Interviewer: The target is the DNA-directed RNA polymerase sigma-70 factor from Streptomycetaceae.

Its sequence is: MDTDDTASRRTDGPVTGKSHPAAAVDARMGRVRGEFLALLDEAHPRLVRLLMLRGVNRQDAEDAVQEAVLQAWHQVLAGRWETIGNQFGWLRRVTWNVHMRPPGRKRVQPLTVPVAEPPETPSPAPDHADLTAQTLTVLNALAALPEPQRAVLALTLDEATESEIADLLKVTTQKVRDLRKQGRTALRRELARDLTAKEGTR

The starting minibinder is: MSRGGRRRQREREDRLIRRAVTQLKPDLGRPNIERKKRELAEAIAEFGPGSPEAAEALRKLEGAEADIPRSVEDMLRLLDVPV

Structure prediction before any mutation:
């Protein structure tokens, strides 16, 4: 009921004697920042993967995600981040829109801790060259698809629901299902042709 | 192409696609795995191997590692390749 300790009155050192409004704001910002960073730990690799499946190279994908993170951080600083009901979906949308920007847009310098330089590891054994080539074959086959089909496949692999995809692409959920079916058929055909051609050239 | 020849061609294509997809997700996920390993090593060095911080970092690494085989299965199912 009464949580006020009678011993706190006028004598012993409460820290400066007050709960400062700035201290309450600082505590909330610390919590929001912590939750934001925890979300990014999961979201960052997913969104980089999403863009790479769309045909964006890793460096550009990393840069686009960093841009989206900067925009999200501005929402945190403005106190609007915690009012966003689907924060991952928000990051996905912004990441998607950053990638769609016209060429030549200047990259915003990141305000977050710089991405750690990738570790310089020895190249895997020579057999991993085939792994890299097969990865590029899949990514190139995806890039050969019409944009709407490629987008639906990439978003499906990022575990977006049909409704989320429809909202992002501004189409109906039936259109999403149609594009996914068309994309599956087209991607399978591209892969079968490209992988068969590579095997035949041995 | 005969019906039997078309089945053999599809089965060959399925095998090629499975191999390629199985390599795609590890390649795309490797930087995140290496980052999680580094973060675990840092947590152990700073807080000790039995610390809550090390346990959290380990859970994150294990989660990232488990995502790879699940993601491979999702891609195969999307492409209508037997899992």
């Amino acid at each position: 009921m009464d949580t006020d300790d009678t011993a706190s009155r006028r004598t012993d050192g409460p820290v400066t004697g007050k709960s400062h409004p700035a201290a309450a704001v600082d505590a909330r910002m610390g919590r929001v920042r912590g939750e934001f960073l925890a979300l990014l730990d999961e979201a960052h690799p997913r969104l980089v993967r999403l863009l790479m499946l769309r045909g964006v190279n890793r460096q550009d994908a990393e840069d686009a995600v960093q841009e989206a993170v900067l925009q999200a951080w501005h929402q945190v600083l403005a106190g609007r981040w915690e009012t966003i009901g689907n924060q991952f979906g928000w990051l996905r949308r912004v990441t998607w829109n950053v990638h769609m920007r016209p060429p030549g847009r200047k990259r915003v310098q990141p305000l977050t801790v710089p991405v750690a330089e990738p570790p310089e590891t020895p190249s895997p054994a020579p057999d991993h060259a085939d792994l890299t080539a097969q990865t590029l074959t899949v990514l190139n086959a995806l890039a050969a698809l019409p944009e709407p089909q490629r987008a639906v496949l990439a978003l499906t692999l990022d575990e977006a629901t049909e409704s989320e995809i429809a909202d992002l692409l501004k189409v109906t959920t039936q259109k999403v299902r149609d594009l996914r079916k068309q994309g599956r058929t087209a991607l399978r055909r591209e892969l079968a042709r490209d992988l068969t051609a590579k095997e035949g050239t041995r | 192409m005969s019906r039997g020849g078309r089945r053999r061609q599809r089965e060959r294509e399925d095998r090629l696609i499975r191999r390629a997809v199985t390599q795609l997700k590890p390649d795309l996920g490797r930087p995140n795995i290496e980052r999680k390993k580094r973060e675990l090593a840092e947590a152990i060095a700073e807080f000790g191997p039995g610390s809550p911080e090390a346990a959290e970092a380990l859970r994150k690494l294990e989660g990232a590692e488990a995502d790879i085989p699940r993601s491979v299965e999702d891609m195969l199912r999307l492409l209508d390749v037997p899992v």

Designer: All the structures and outcomes here are computed predictions, untested by experiment.

Interviewer: The first design carries V81M, in a binder loop where valine only grazes the target's R188. How does it fare?

Designer: It ranks far worse than the starting design, which remains our template. The methionine cannot be placed with confidence, so the contacts offer no explanation.

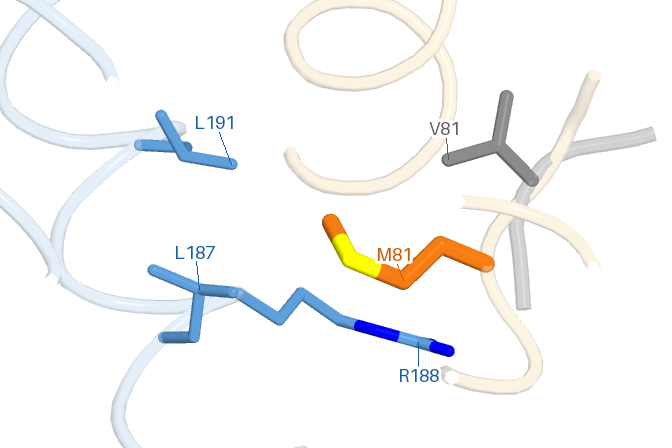
V81M near target L187, R188 and L191, with the old side chain gray, the new one orange and target residues blue. Each close-up shows one of several predicted models, with close polar atoms joined by dashes; the discussion ignores those that don't recur across predictions.

Interviewer: In the binder's first helix, D27 touches and hydrogen-bonds to target T135. What does D27E do?

Designer: It is computed to be strongly unfavorable. Glutamate keeps the T135 bond, reaches target L131 and hydrogen-bonds to target T132, while binder K60 loses contact with target D41. The longer side chain may shift how the binder sits, but the local contacts don't explain the loss.

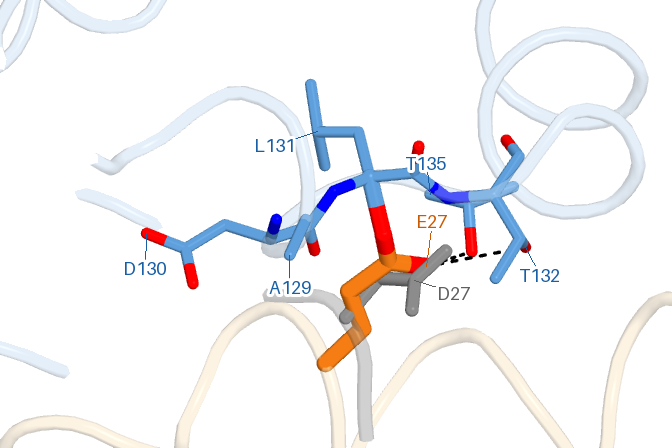
D27E with target residues A129 through T132 and T135.

Interviewer: D74, in the binder's second helix, lies near the target's E159, which is also negative. What about D74N?

Designer: This design is predicted to bind better and becomes the template. Asparagine hydrogen-bonds to E159, and binder L16 gains contact with target E199. A neutral amide of similar size probably turns a repulsion into an attraction.

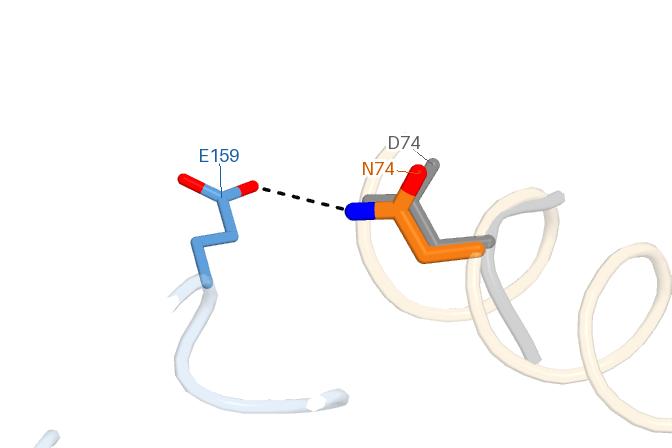
D74N beside target E159.

Interviewer: Next door, binder M75 rests against target L157. How does M75F compare?

Designer: The calculation favors it, so F75 joins N74 in the template. The ring keeps L157 and also reaches target V138 and L187. It likely fills this hydrophobic patch more fully, outweighing a lost salt bridge between binder R12 and target E199.

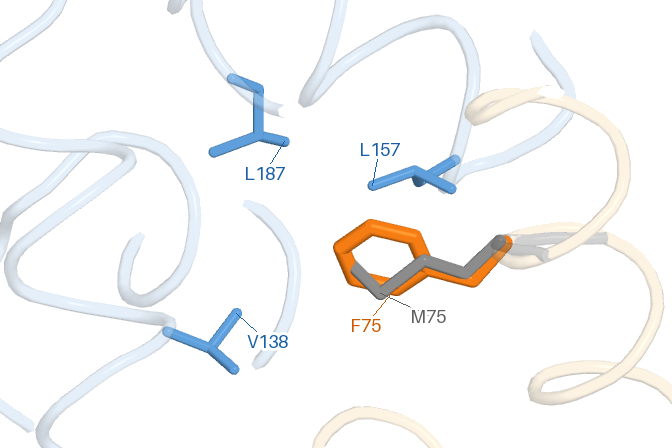
M75F among target V138, L157 and L187.

Interviewer: A41, in the binder's first helix, has no lasting contact with the target. What happens with A41R?

Designer: It ranks worse. Arginine finds no stable partner either, so the contacts leave the cause open.

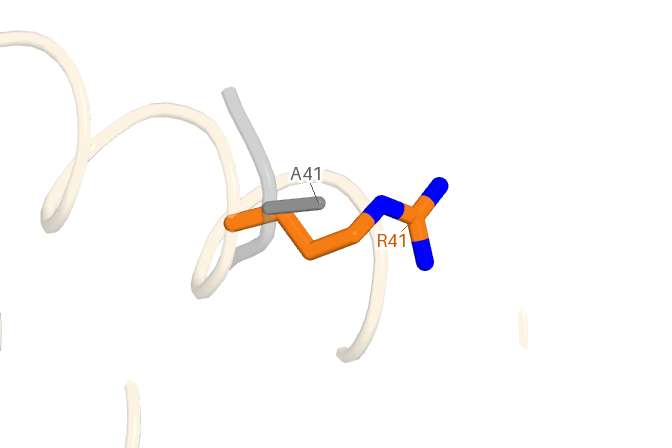
A41R, with no target residue near enough to draw.

Interviewer: On the same helix, D14 forms a salt bridge with target R188. And D14W?

Designer: That is far inferior by the score. Tryptophan only brushes R188, and binder R10 loses its contact with that arginine too. Giving up the charge pair for a bulky ring with little to rest against is the likely cost.

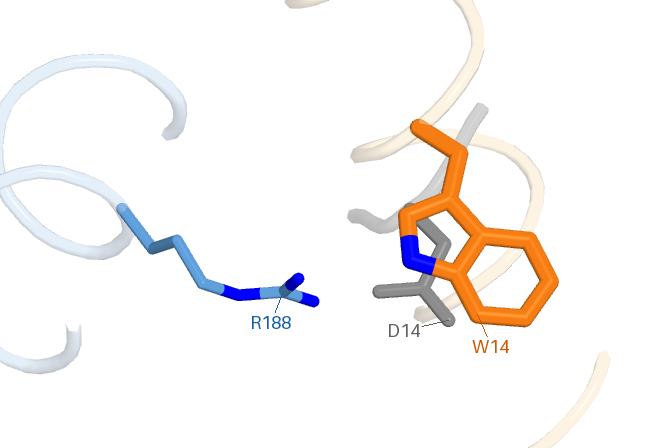
D14W beside target R188.

Interviewer: One turn along, binder I17 lies against target R188 and L191. Does I17L change anything?

Designer: It is predicted to bind much worse. Leucine touches the same residues, so the contacts don't account for it. Perhaps the fit depends on isoleucine's branching close to the backbone.

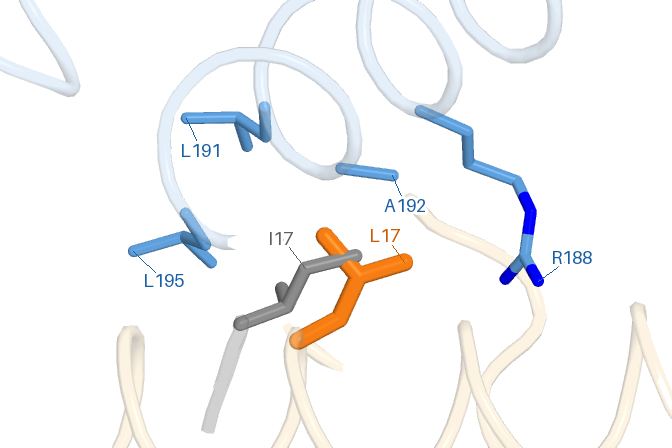
I17L with target R188, L191, A192 and L195.

Interviewer: S71, in the binder's second helix, scarcely reaches target R49. How does S71W turn out?

Designer: It is disfavored by the calculation. Tryptophan contacts target R49, L53 and L157 and hydrogen-bonds to the L157 backbone. The ring may crowd the site enough to outweigh those additions.

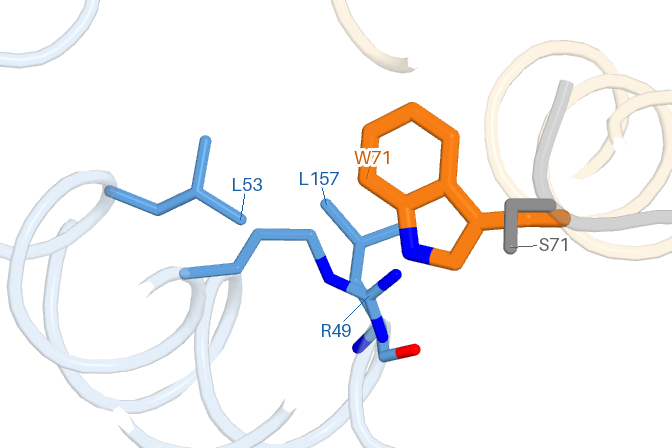
S71W with target R49, L53 and L157.

Interviewer: R35, in the binder's first helix, has no consistent target partner. What comes of R35W?

Designer: The mutation is computed to be unfavorable. Tryptophan meets target E120 and P122, and binder R12 regains its salt bridge to target E199. Those gains don't explain the result, though a large hydrophobic ring may be poorly buried here.

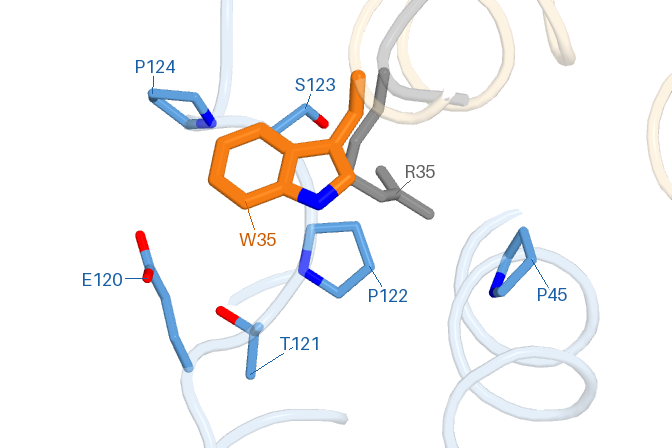
R35W near target P45 and the stretch from E120 to P124.

Interviewer: Q23, also in the first helix, touches target T132 and Q134. What about Q23F?

Designer: It ranks far below the template. Phenylalanine keeps Q134, loses T132 and hydrogen-bonds through its backbone to target T135. Salt bridges change elsewhere: binder R30 and R35 pair with target D130 and D41, while binder D67 parts from target R49. An aromatic ring may suit this polar spot poorly and disturb the wider fit.

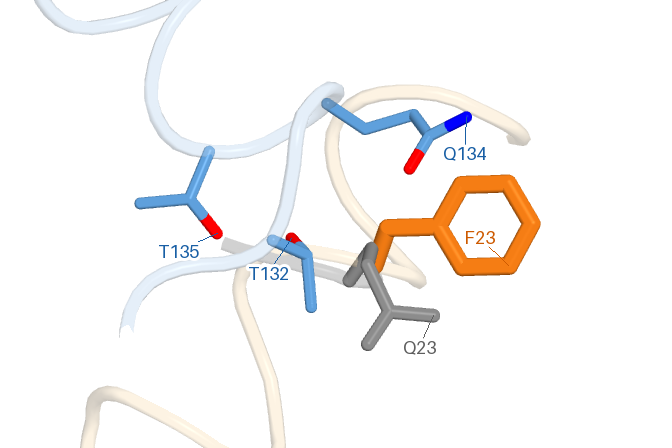
Q23F with target T132, Q134 and T135.

Interviewer: Nearby, binder K25 puts a positive charge close to target R49. How does K25Y do?

Designer: It is superior by the score and enters the template alongside N74 and F75. Tyrosine lies against R49, which now also touches binder L28 and hydrogen-bonds to binder S71. Binder R19 gains target Q134, though binder L79 loses its backbone bond to target R188. Replacing a repelling charge with a flat ring plausibly lets R49 settle against the binder.

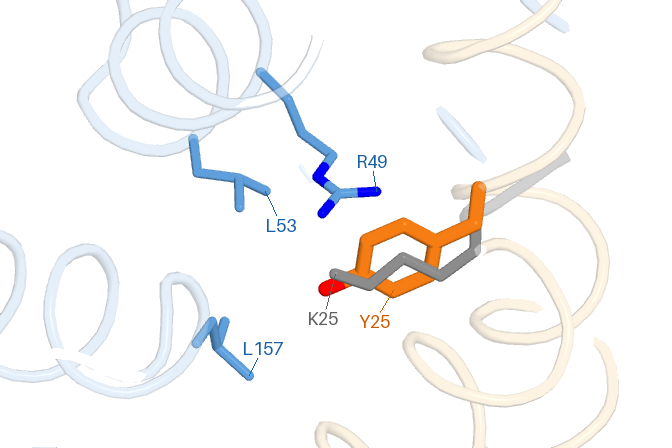
K25Y with target R49, L53 and L157.

Interviewer: Further along the first helix, R38 makes no persistent target contact. What does R38I bring?

Designer: It ranks about the same, and the template keeps arginine. Isoleucine doesn't engage the target either, which probably explains the indifference.

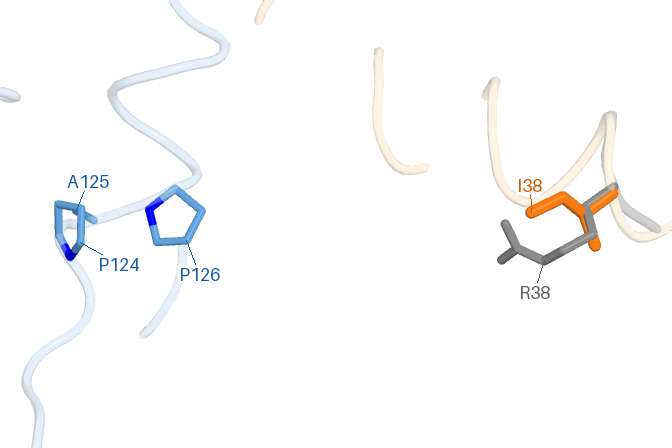
R38I near target P124, A125 and P126.

Interviewer: A20, on that same binder helix, touches target L195. What happens with A20M?

Designer: It is computed to be roughly neutral and isn't carried forward. Methionine trades L195 for target Q134, T137, V138 and L191. Binder L79 regains its backbone bond and binder D80 pairs with target R184, but binder L16, R19 and L24 lose contacts. The gains and losses may cancel.

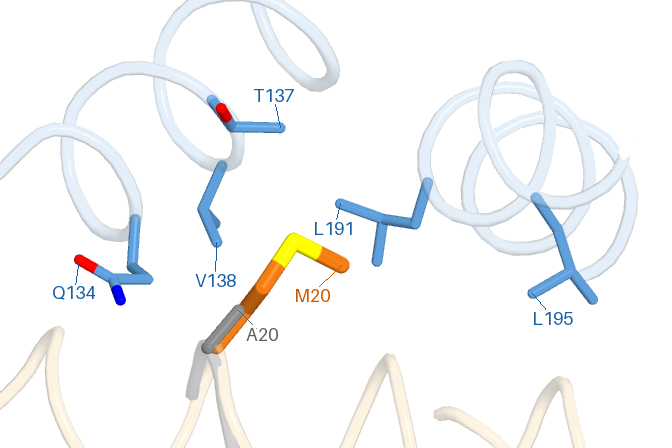
A20M among target Q134, T137, V138, L191 and L195.

Interviewer: In the current template, Q23 touches target T132, and its backbone hydrogen-bonds to target T135. How about Q23R?

Designer: It is predicted to bind about as well, so glutamine stays. Arginine keeps the backbone bond and exchanges T132 for target Q134. Phenylalanine makes those same contacts in the earlier template, which suggests its penalty comes from the rigid, nonpolar ring more than from losing T132.

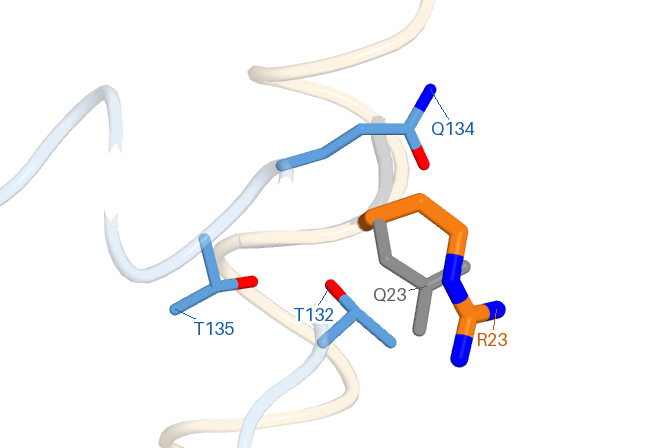
Q23R with target T132, Q134 and T135.

Interviewer: And R38K, where the binder's arginine still has no regular partner?

Designer: The ranking is essentially unchanged, and the template stands. Lysine also stays free of the target, while binder L24 gains target L53 and binder Q23 loses target T132. Together with R38I, this suggests that position 38 contributes little to the interface.

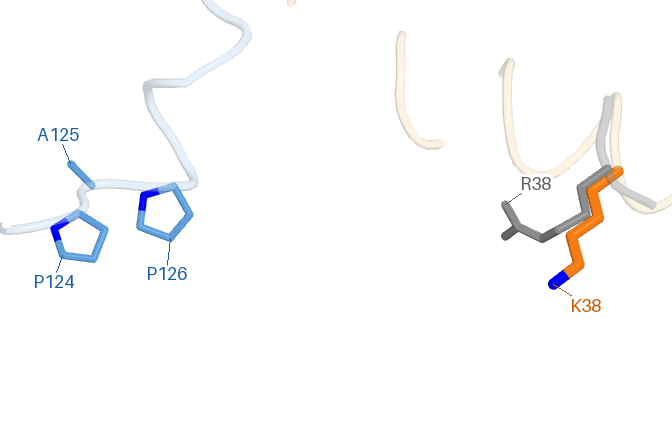
R38K near target P124, A125 and P126.

Interviewer: Which design is best overall?

Designer: The one combining D74N, M75F and K25Y. It ranks far better than the start, and its interface is predicted with confidence.

Its sequence is: MSRGGRRRQREREDRLIRRAVTQLYPDLGRPNIERKKRELAEAIAEFGPGSPEAAEALRKLEGAEADIPRSVENFLRLLDVPV

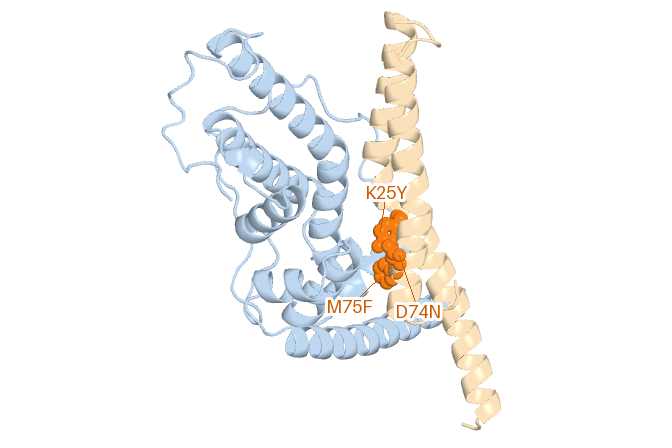
The final complex, with the target pale blue, the binder pale orange and the side chains from K25Y, D74N and M75F as orange spheres.

Interviewer: So what does this target want from a binder?

Designer: The predictions favor a hydrophobic face shared by both binder helices. From the first, L16, I17 and A20 cover the target around L191 and L195, L24 meets target V138 and L139, and L28 meets target M52 and L53. From the second, F75, L78 and L79 cover the patch around target L153, L157 and L187. Shape appears to matter: phenylalanine is preferred to methionine at binder position 75, and isoleucine strongly to leucine at 17.

Around that face, they favor side chains compatible with the target's charges: binder D14 opposite target R188, a neutral amide at 74 opposite target E159, and tyrosine at 25 against target R49. They also prefer short aspartate at binder position 27, small serine at 71 and a flexible polar residue at 23, whereas 38 tolerates change and 20 accepts methionine.

They disfavor like charges facing target R49 or E159, large aromatic rings at binder positions 14, 23, 35 and 71, arginine at 41 and methionine at 81. Extra contacts alone don't improve predicted binding here. The favored mutations appear to relieve a repulsion or fill an existing hydrophobic patch.